# Side-chain preferences of a minibinder against CB1 cannabinoid receptor-interacting protein 1

The target was CB1 cannabinoid receptor-interacting protein 1 from Tetranychidae.

Target sequence: MGESRNNFKITLTIRSANDNDIYFKRDGKRFDCEHTIKLLVEASYHFTITIKPSLPLQSVSVCGIGVSVTDLSQQETDGSKYTFSWSSTKINPSKKKDRTNVQLLFQFQDGLTLVLPLQVKFYRPEETDHLVWGSPLNHVEYNCMVKPGQTYVDIVKEIFR

Starting binder: GDFFREFVERYRALIEAMKRELERIGSERFQEILDEIEDDLEDLYLDYEDFRKASEGGPPDEREMERLMRELERIVNQFERLVEEFERSLRQ

Predicted starting complex, target first:
Amino acid sequence: MGESRNNFKITLTIRSANDNDIYFKRDGKRFDCEHTIKLLVEASYHFTITIKPSLPLQSVSVCGIGVSVTDLSQQETDGSKYTFSWSSTKINPSKKKDRTNVQLLFQFQDGLTLVLPLQVKFYRPEETDHLVWGSPLNHVEYNCMVKPGQTYVDIVKEIFR
Amino acid sequence: GDFFREFVERYRALIEAMKRELERIGSERFQEILDEIEDDLEDLYLDYEDFRKASEGGPPDEREMERLMRELERIVNQFERLVEEFERSLRQ
Repeated sequence: MGESRNNFKITLTIRSANDNDIYFKRDGKRFDCEHTIKLLVEASYHFTITIKPSLPLQSVSVCGIGVSVTDLSQQETDGSKYTFSWSSTKINPSKKKDRTNVQLLFQFQDGLTLVLPLQVKFYRPEETDHLVWGSPLNHVEYNCMVKPGQTYVDIVKEIFR
Repeated sequence: GDFFREFVERYRALIEAMKRELERIGSERFQEILDEIEDDLEDLYLDYEDFRKASEGGPPDEREMERLMRELERIVNQFERLVEEFERSLRQ
């Protein structure tokens, strides 16, 4: 009995190019997202996205700017894997009581679109001691689905680990 | 020593312990208040670090130090009220 909707799992890993650990904090309902990722301005970050089951990717943009994508899907038995990099060089440190959205836009070859809105607090490059005021972030898991006829991906659940 | 830094780190540790307790119990209302307290304490600590650097080799800005101390007192009072309210809720 086939449903025309698809369910899949997405895992996002963020790593610093400068060997700093990535941290996050809970903000609950005080902002649009429950969790806030803590990043530095003037820094480079490497993203890895794993998608199960497989979904061929066409393009990625970060904050509206296209980025180069490396396909590592051969490392996956039952899915897709891609990496890309982004630099926070044109971003100012976050103001008090404020958060910045870093929007990841994925366009897939079959016409599906996925938006991952990352809520971020940005710190000055020298403020690395304050990043550890959060919890270590290993990855973010997204439980996703696409309803029949829909061209965008619904995020059903988001888990920071 | 640096009394302000030590005091902030002490309350950070208390806040972390409270976070674990509230997560175990699943108390969303108290968790939201605690998240705000933690955010305020971090912002205060960042302001203190800026104040300390600006004061190197010269007289400290007394107005800014007074502001930092008032904000610290406000945060501490808010945290202590949260703890008291939480403890009362456990007796209900």

All structures and changes in binding described here came from computation, not experiment.

## The second helix and the target's basic surface

The first step combined two swaps in the binder's second helix, L to M at position 41 and D to Y at position 43. The variant was predicted to bind far worse than the starting design, which remained the reference, the best design so far. M41 lay against the target's W133 as leucine had. Y43 made hydrogen bonds to the target's K121 and the backbone of K95 and K97, but gave up aspartate's salt bridge with K121. The lost charge was a plausible cause, although neither swap was tested alone.

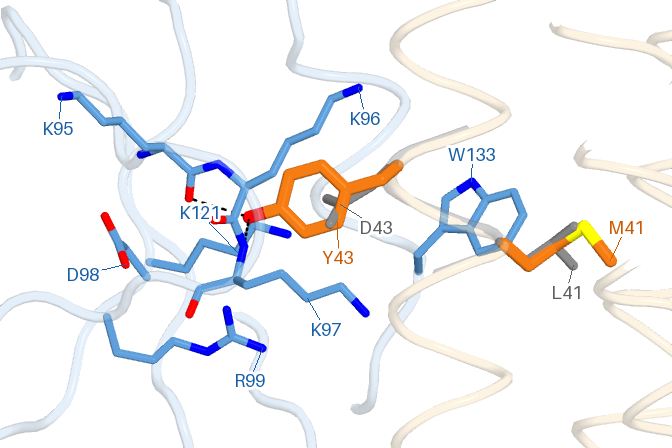
L to M at position 41 and D to Y at position 43 near target K96, K97, K121 and W133, with old side chains gray, new ones orange and target residues blue. Each close-up shows one of several predicted models, with close polar atoms joined by dashes; the discussion ignores those that don't recur across predictions.

Swapping F to L at position 30, earlier in the same helix, left predicted binding about the same and was not kept. Neither side chain had a persistent contact with the target.

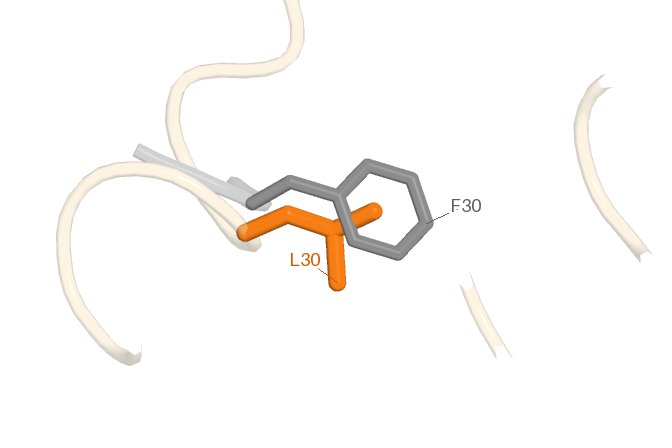
F to L at position 30, with no target residue near enough to draw.

A swap of E to F at position 32 was predicted to diminish binding and was dropped. Both residues rested against the target's R30. An aromatic ring can stack on arginine, but here it probably failed to make up for removing a negative charge beside a basic loop.

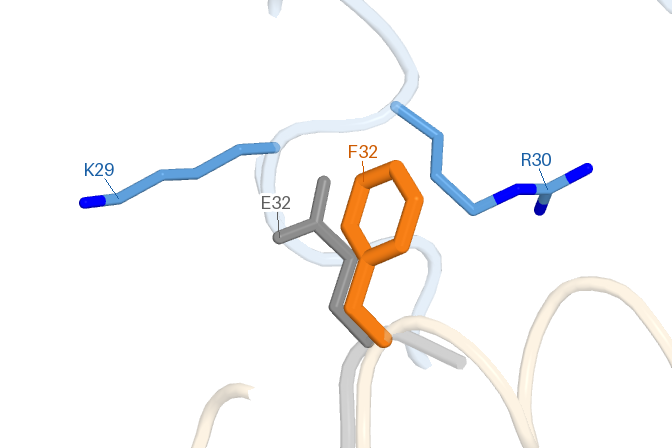
E to F at position 32, beside target K29 and R30.

Changing D to E at position 39 made little difference to predicted binding, and the reference stood. The longer acid retained the salt bridges to the target's K25, R30, R99 and K121, while its packing moved from R30 to K97. This basic cluster apparently accepted a carboxylate at either length.

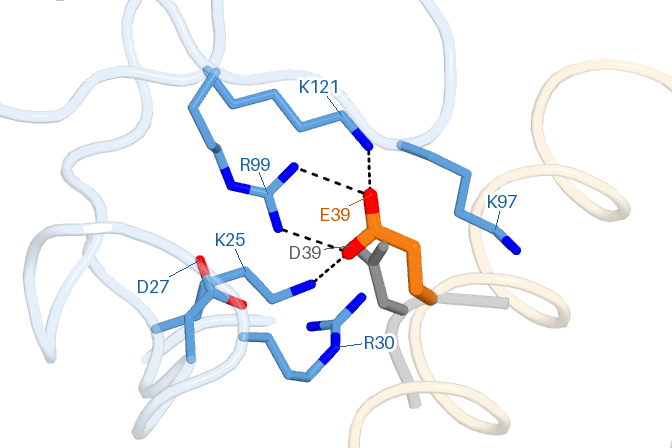
D to E at position 39, among target K25, R30, K97, R99 and K121.

## The target's R26 to R30 segment

The next step, D to A at position 35, was predicted to boost binding and gave a new reference. Aspartate had formed a salt bridge with the target's R26, whereas alanine only grazed R26, D27 and R30, so the contacts did not readily explain the gain. Alanine may have helped by stabilizing the helix or by removing an acid from the vicinity of the target's D27.

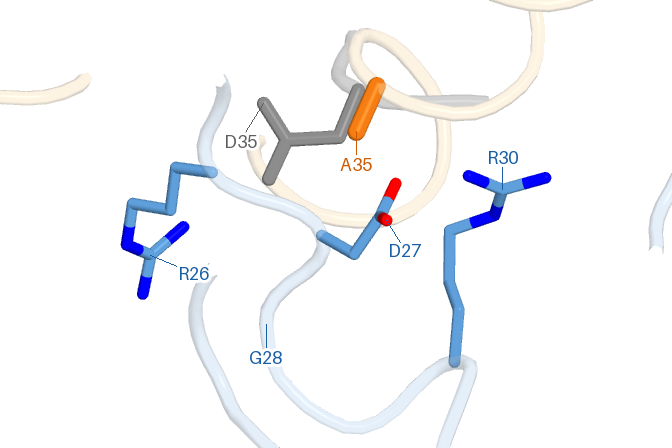
D to A at position 35, facing target R26, D27, G28 and R30.

With A35 in place, a variant carrying E to D at position 32 was predicted to bind better and became the reference. The shorter acid preserved a hydrogen bond to the backbone of the target's K29, added a salt bridge with R26 and settled against G28. The binder's Q31 also regained its packing against R26. Aspartate seemed to hold the charge at a distance better suited to this segment.

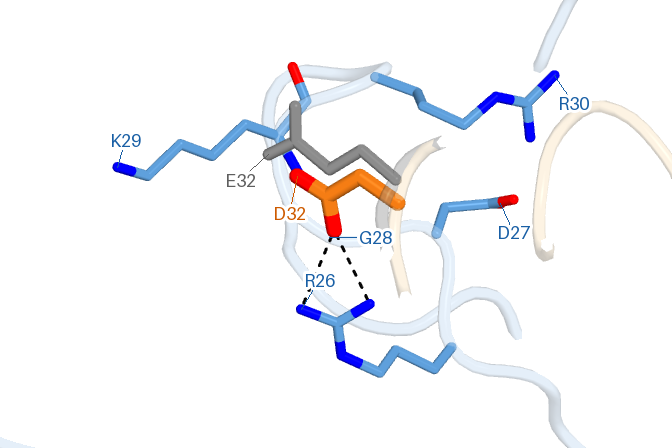
E to D at position 32, alongside target R26, G28 and K29.

## The aromatic patch and neighbouring charges

Together, E to I at position 42 and L to S at position 46 were predicted to diminish binding greatly, and both were discarded. The binder's E42 had formed salt bridges with the target's K38 and K121 and a hydrogen bond to Y123; isoleucine offered only packing against H130 and W133. S46 found hydrogen bonds to the target's R124, E127 and H130 but lost leucine's contact with Y123. Either loss could have contributed.

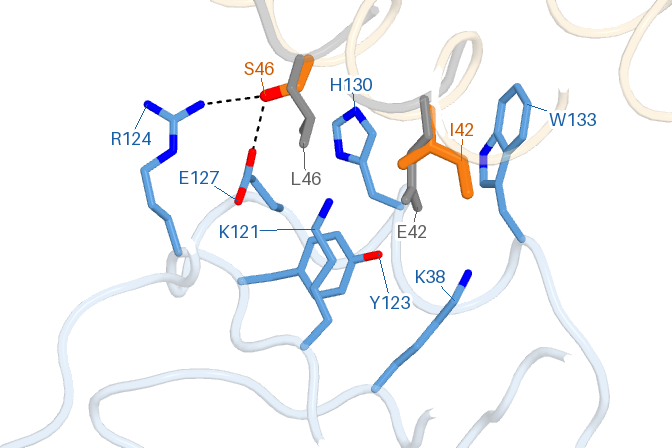
E to I at position 42 and L to S at position 46, with target K38, K121, Y123, H130 and W133.

Predicted binding was essentially unchanged by E to D at position 38, which was not adopted. Glutamate had only brushed the target's W133, and aspartate formed a hydrogen bond with it. Such a bond may yield little when it merely replaces one to water.

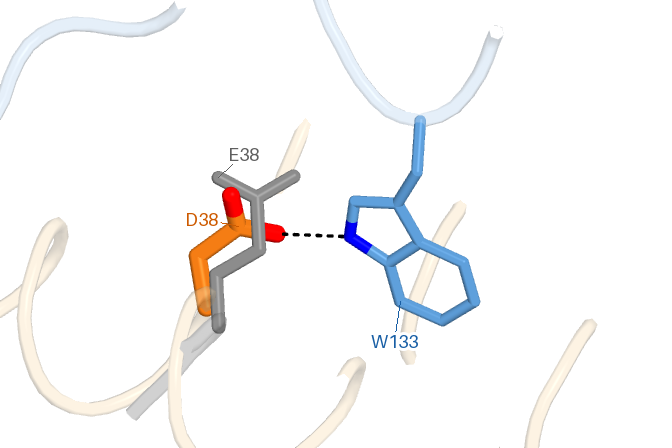
E to D at position 38, next to target W133.

Pairing E to D at position 36 with D to Q at position 40 was likewise predicted to be neutral, leaving the reference as it was. Both original acids had formed salt bridges with the target's K97. D36 paired with the target's R30 instead, and Q40 had no lasting partner. The links to K97 were thus either dispensable or offset by the new one.

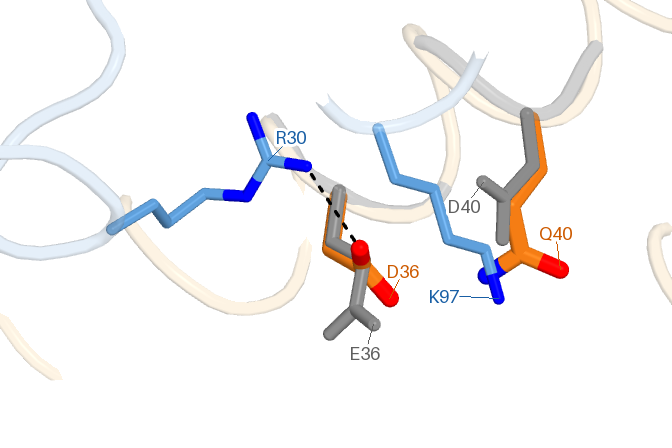
E to D at position 36 and D to Q at position 40, near target R30 and K97.

A design with Y to S at position 45 and L to I at position 46 was predicted to bind better, and both swaps entered the reference. S45 still touched the target's H130 and W133 and added a hydrogen bond to H130, while I46 kept leucine's contacts with Y123, E127 and H130. The binder's E42 also recovered a salt bridge to the target's K25. A smaller residue at position 45 may have let the helix sit more snugly, but the credit could not be assigned to either swap.

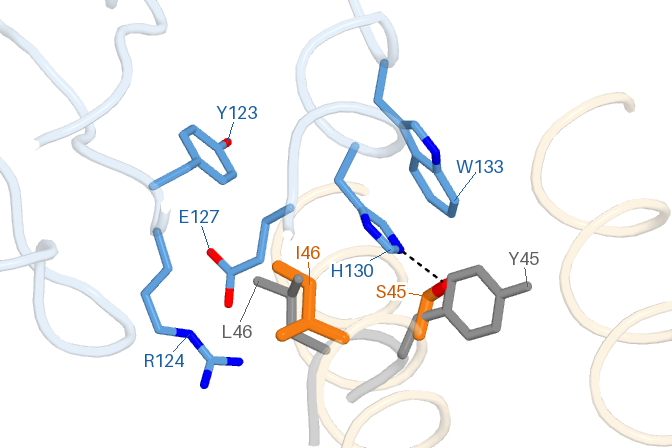
Y to S at position 45 and L to I at position 46, against target Y123, E127, H130 and W133.

## The binder's acidic face and its margins

Swapping Q to L at position 31 had no appreciable effect on predicted binding and was not retained. Both residues leaned on the target's R26 and hydrogen-bonded to it through their own backbone, an interaction that did not need glutamine's side-chain amide.

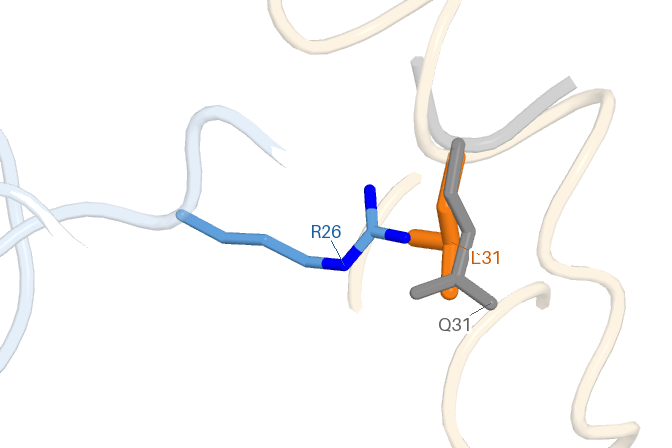
Q to L at position 31, beside target R26.

The combination of D to Y at position 32 and D to Q at position 39 was predicted to bind far worse and was rejected. In the reference, D32 paired with the target's R26, and D39 with K25, R30, R99 and K121. The variant could not be placed reliably on the target, so its contacts were unknown. Neutralizing both acids was a likely explanation, perhaps compounded by tyrosine's bulk.

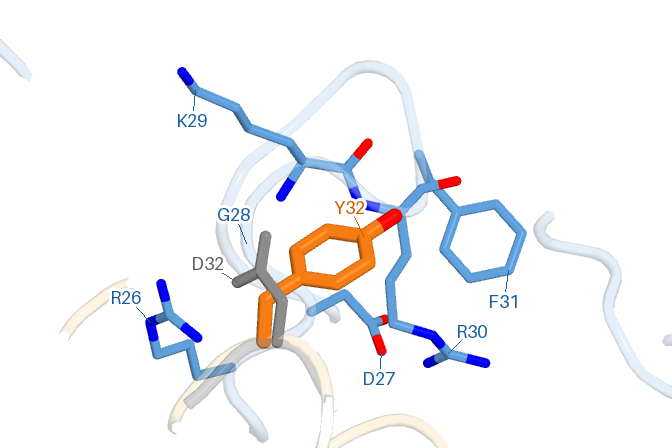
D to Y at position 32, with the variant overlaid on the earlier design's pose near target R26, K29 and R30.

Changing D to Y at position 39 together with E to L at position 42 was also predicted to diminish binding sharply, and the reference was kept. Again, no dependable binding arrangement emerged. Neither new side chain could reproduce the salt bridges these acids had made with the target's K25, K121 and nearby basic residues, which suggested that the pair helped to position the helix.

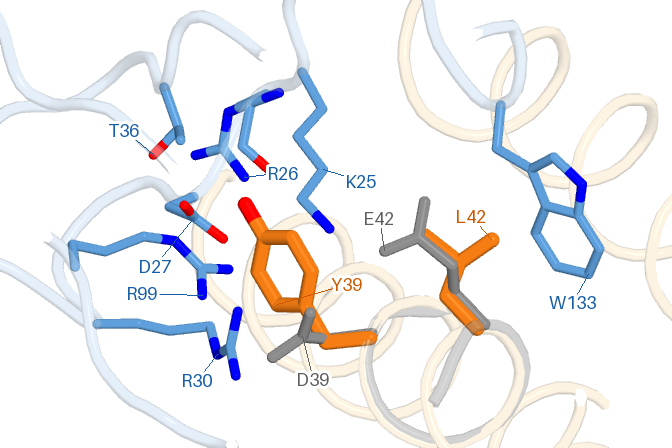
D to Y at position 39 and E to L at position 42, superimposed on the earlier design's pose near target K25, R30, R99 and W133.

On its own, E to N at position 42 gave a variant that was predicted to bind far worse and was set aside. Glutamate had bridged to the target's K25, K38 and K121, hydrogen-bonded to Y123 and lain against the aromatic patch. The shorter, neutral asparagine held no stable contact, and the binder's D39 also lost its salt bridge to K25. This step isolated position 42, where charge, reach or both appeared essential.

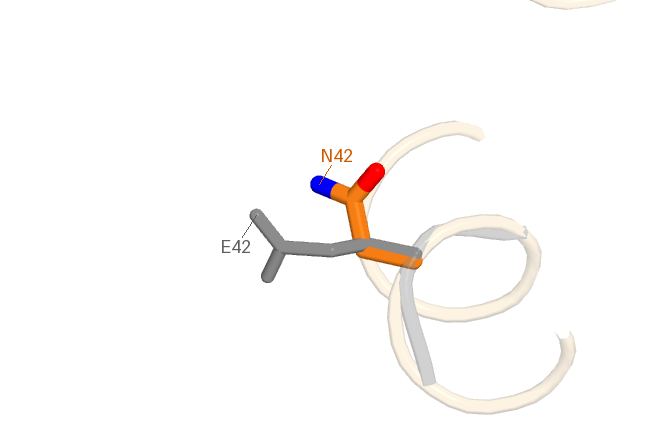
E to N at position 42, with the old binder overlaid on the new pose and no target residue near enough to draw.

A swap of A to R at position 35 was predicted to diminish binding, so alanine stayed. Arginine pressed against the target's D27 and G28, while the binder's Q31 lost its hold on R26 and D32 lost its salt bridge there. Since alanine had also outperformed aspartate, the site seemed to prefer a small, uncharged residue.

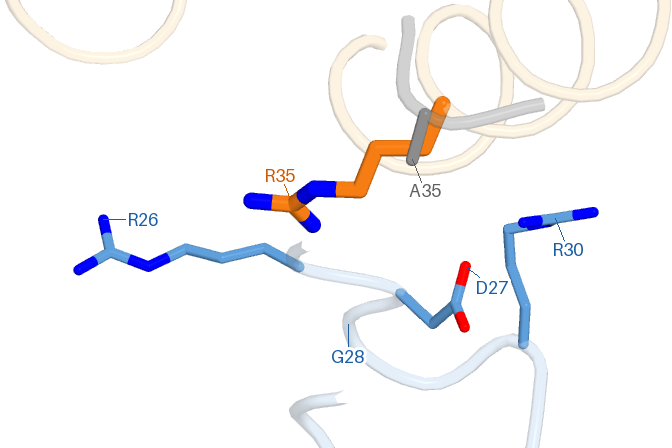
A to R at position 35, facing target R26, D27, G28 and R30.

Introducing D to A at position 40 and L to P at position 41 was predicted to diminish binding severely, and neither was carried forward. A40 lacked the salt bridge to the target's K97, and P41 only skimmed W133, which also lost its packing with the binder's V8 and S45. New polar contacts from the first helix to the target's D129 and H130 did not compensate. Proline disrupts helical hydrogen bonding and was the likelier cause, as an earlier step had tolerated a neutral residue at position 40.

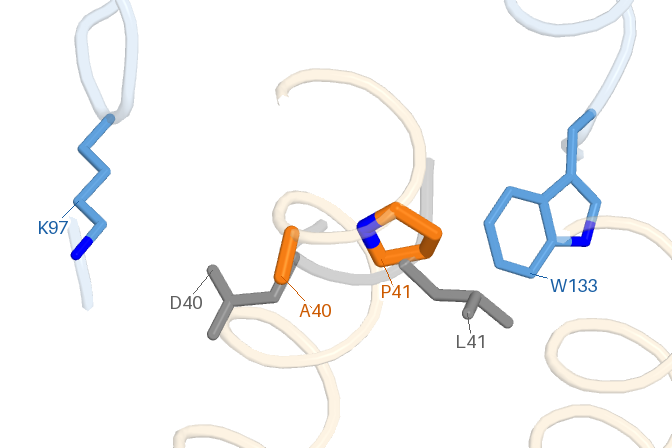
D to A at position 40 and L to P at position 41, near target K97 and W133.

With Q to D at position 31, the binder was predicted to bind about as well as the reference, which was retained. D31 made no sustained contact, and the binder's D32 lost its salt bridge with the target's R26 while coming to rest against K29 and R30. The links to R26 therefore appeared replaceable.

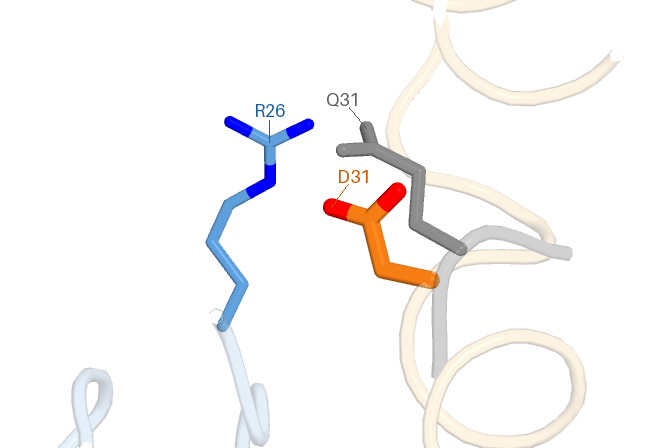
Q to D at position 31, near target R26.

## The interface as a whole

The best design carried D to A at position 35, E to D at position 32, Y to S at position 45 and L to I at position 46. It was predicted to bind far better than the starting design, and its interface was modelled with confidence.

Final binder: GDFFREFVERYRALIEAMKRELERIGSERFQDILAEIEDDLEDLSIDYEDFRKASEGGPPDEREMERLMRELERIVNQFERLVEEFERSLRQ

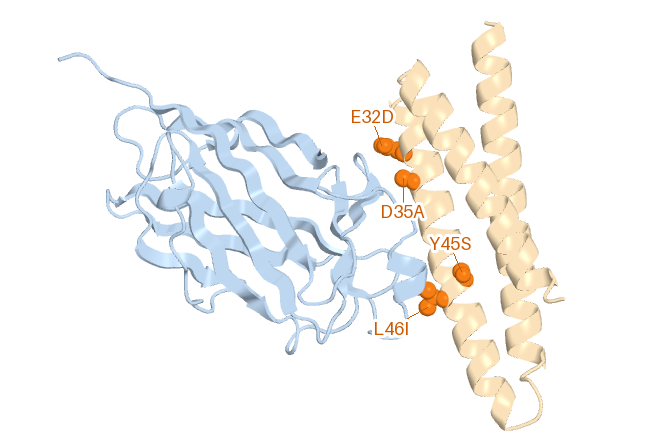
The final complex, with the target pale blue, the binder pale orange and side chains that differ from the start shown as orange spheres.

Overall, the predictions favored an acidic helix laid along the target's lysines and arginines. The clearest requirement was glutamate at binder position 42. Either acid served at position 39, and aspartate appeared useful at 43, although those charges were removed only in paired swaps. The binder's V8, R12 and L41 covered the target's W133. Among the residues tried, the predictions favored aspartate at 32, alanine at 35, and serine at 45 together with isoleucine at 46, while positions 30, 31 and 38 tolerated their swaps. They disfavored aromatic residues at 32, arginine at 35, the pair that put proline into the helix, and every variant that removed the charge at 39, 42 or 43.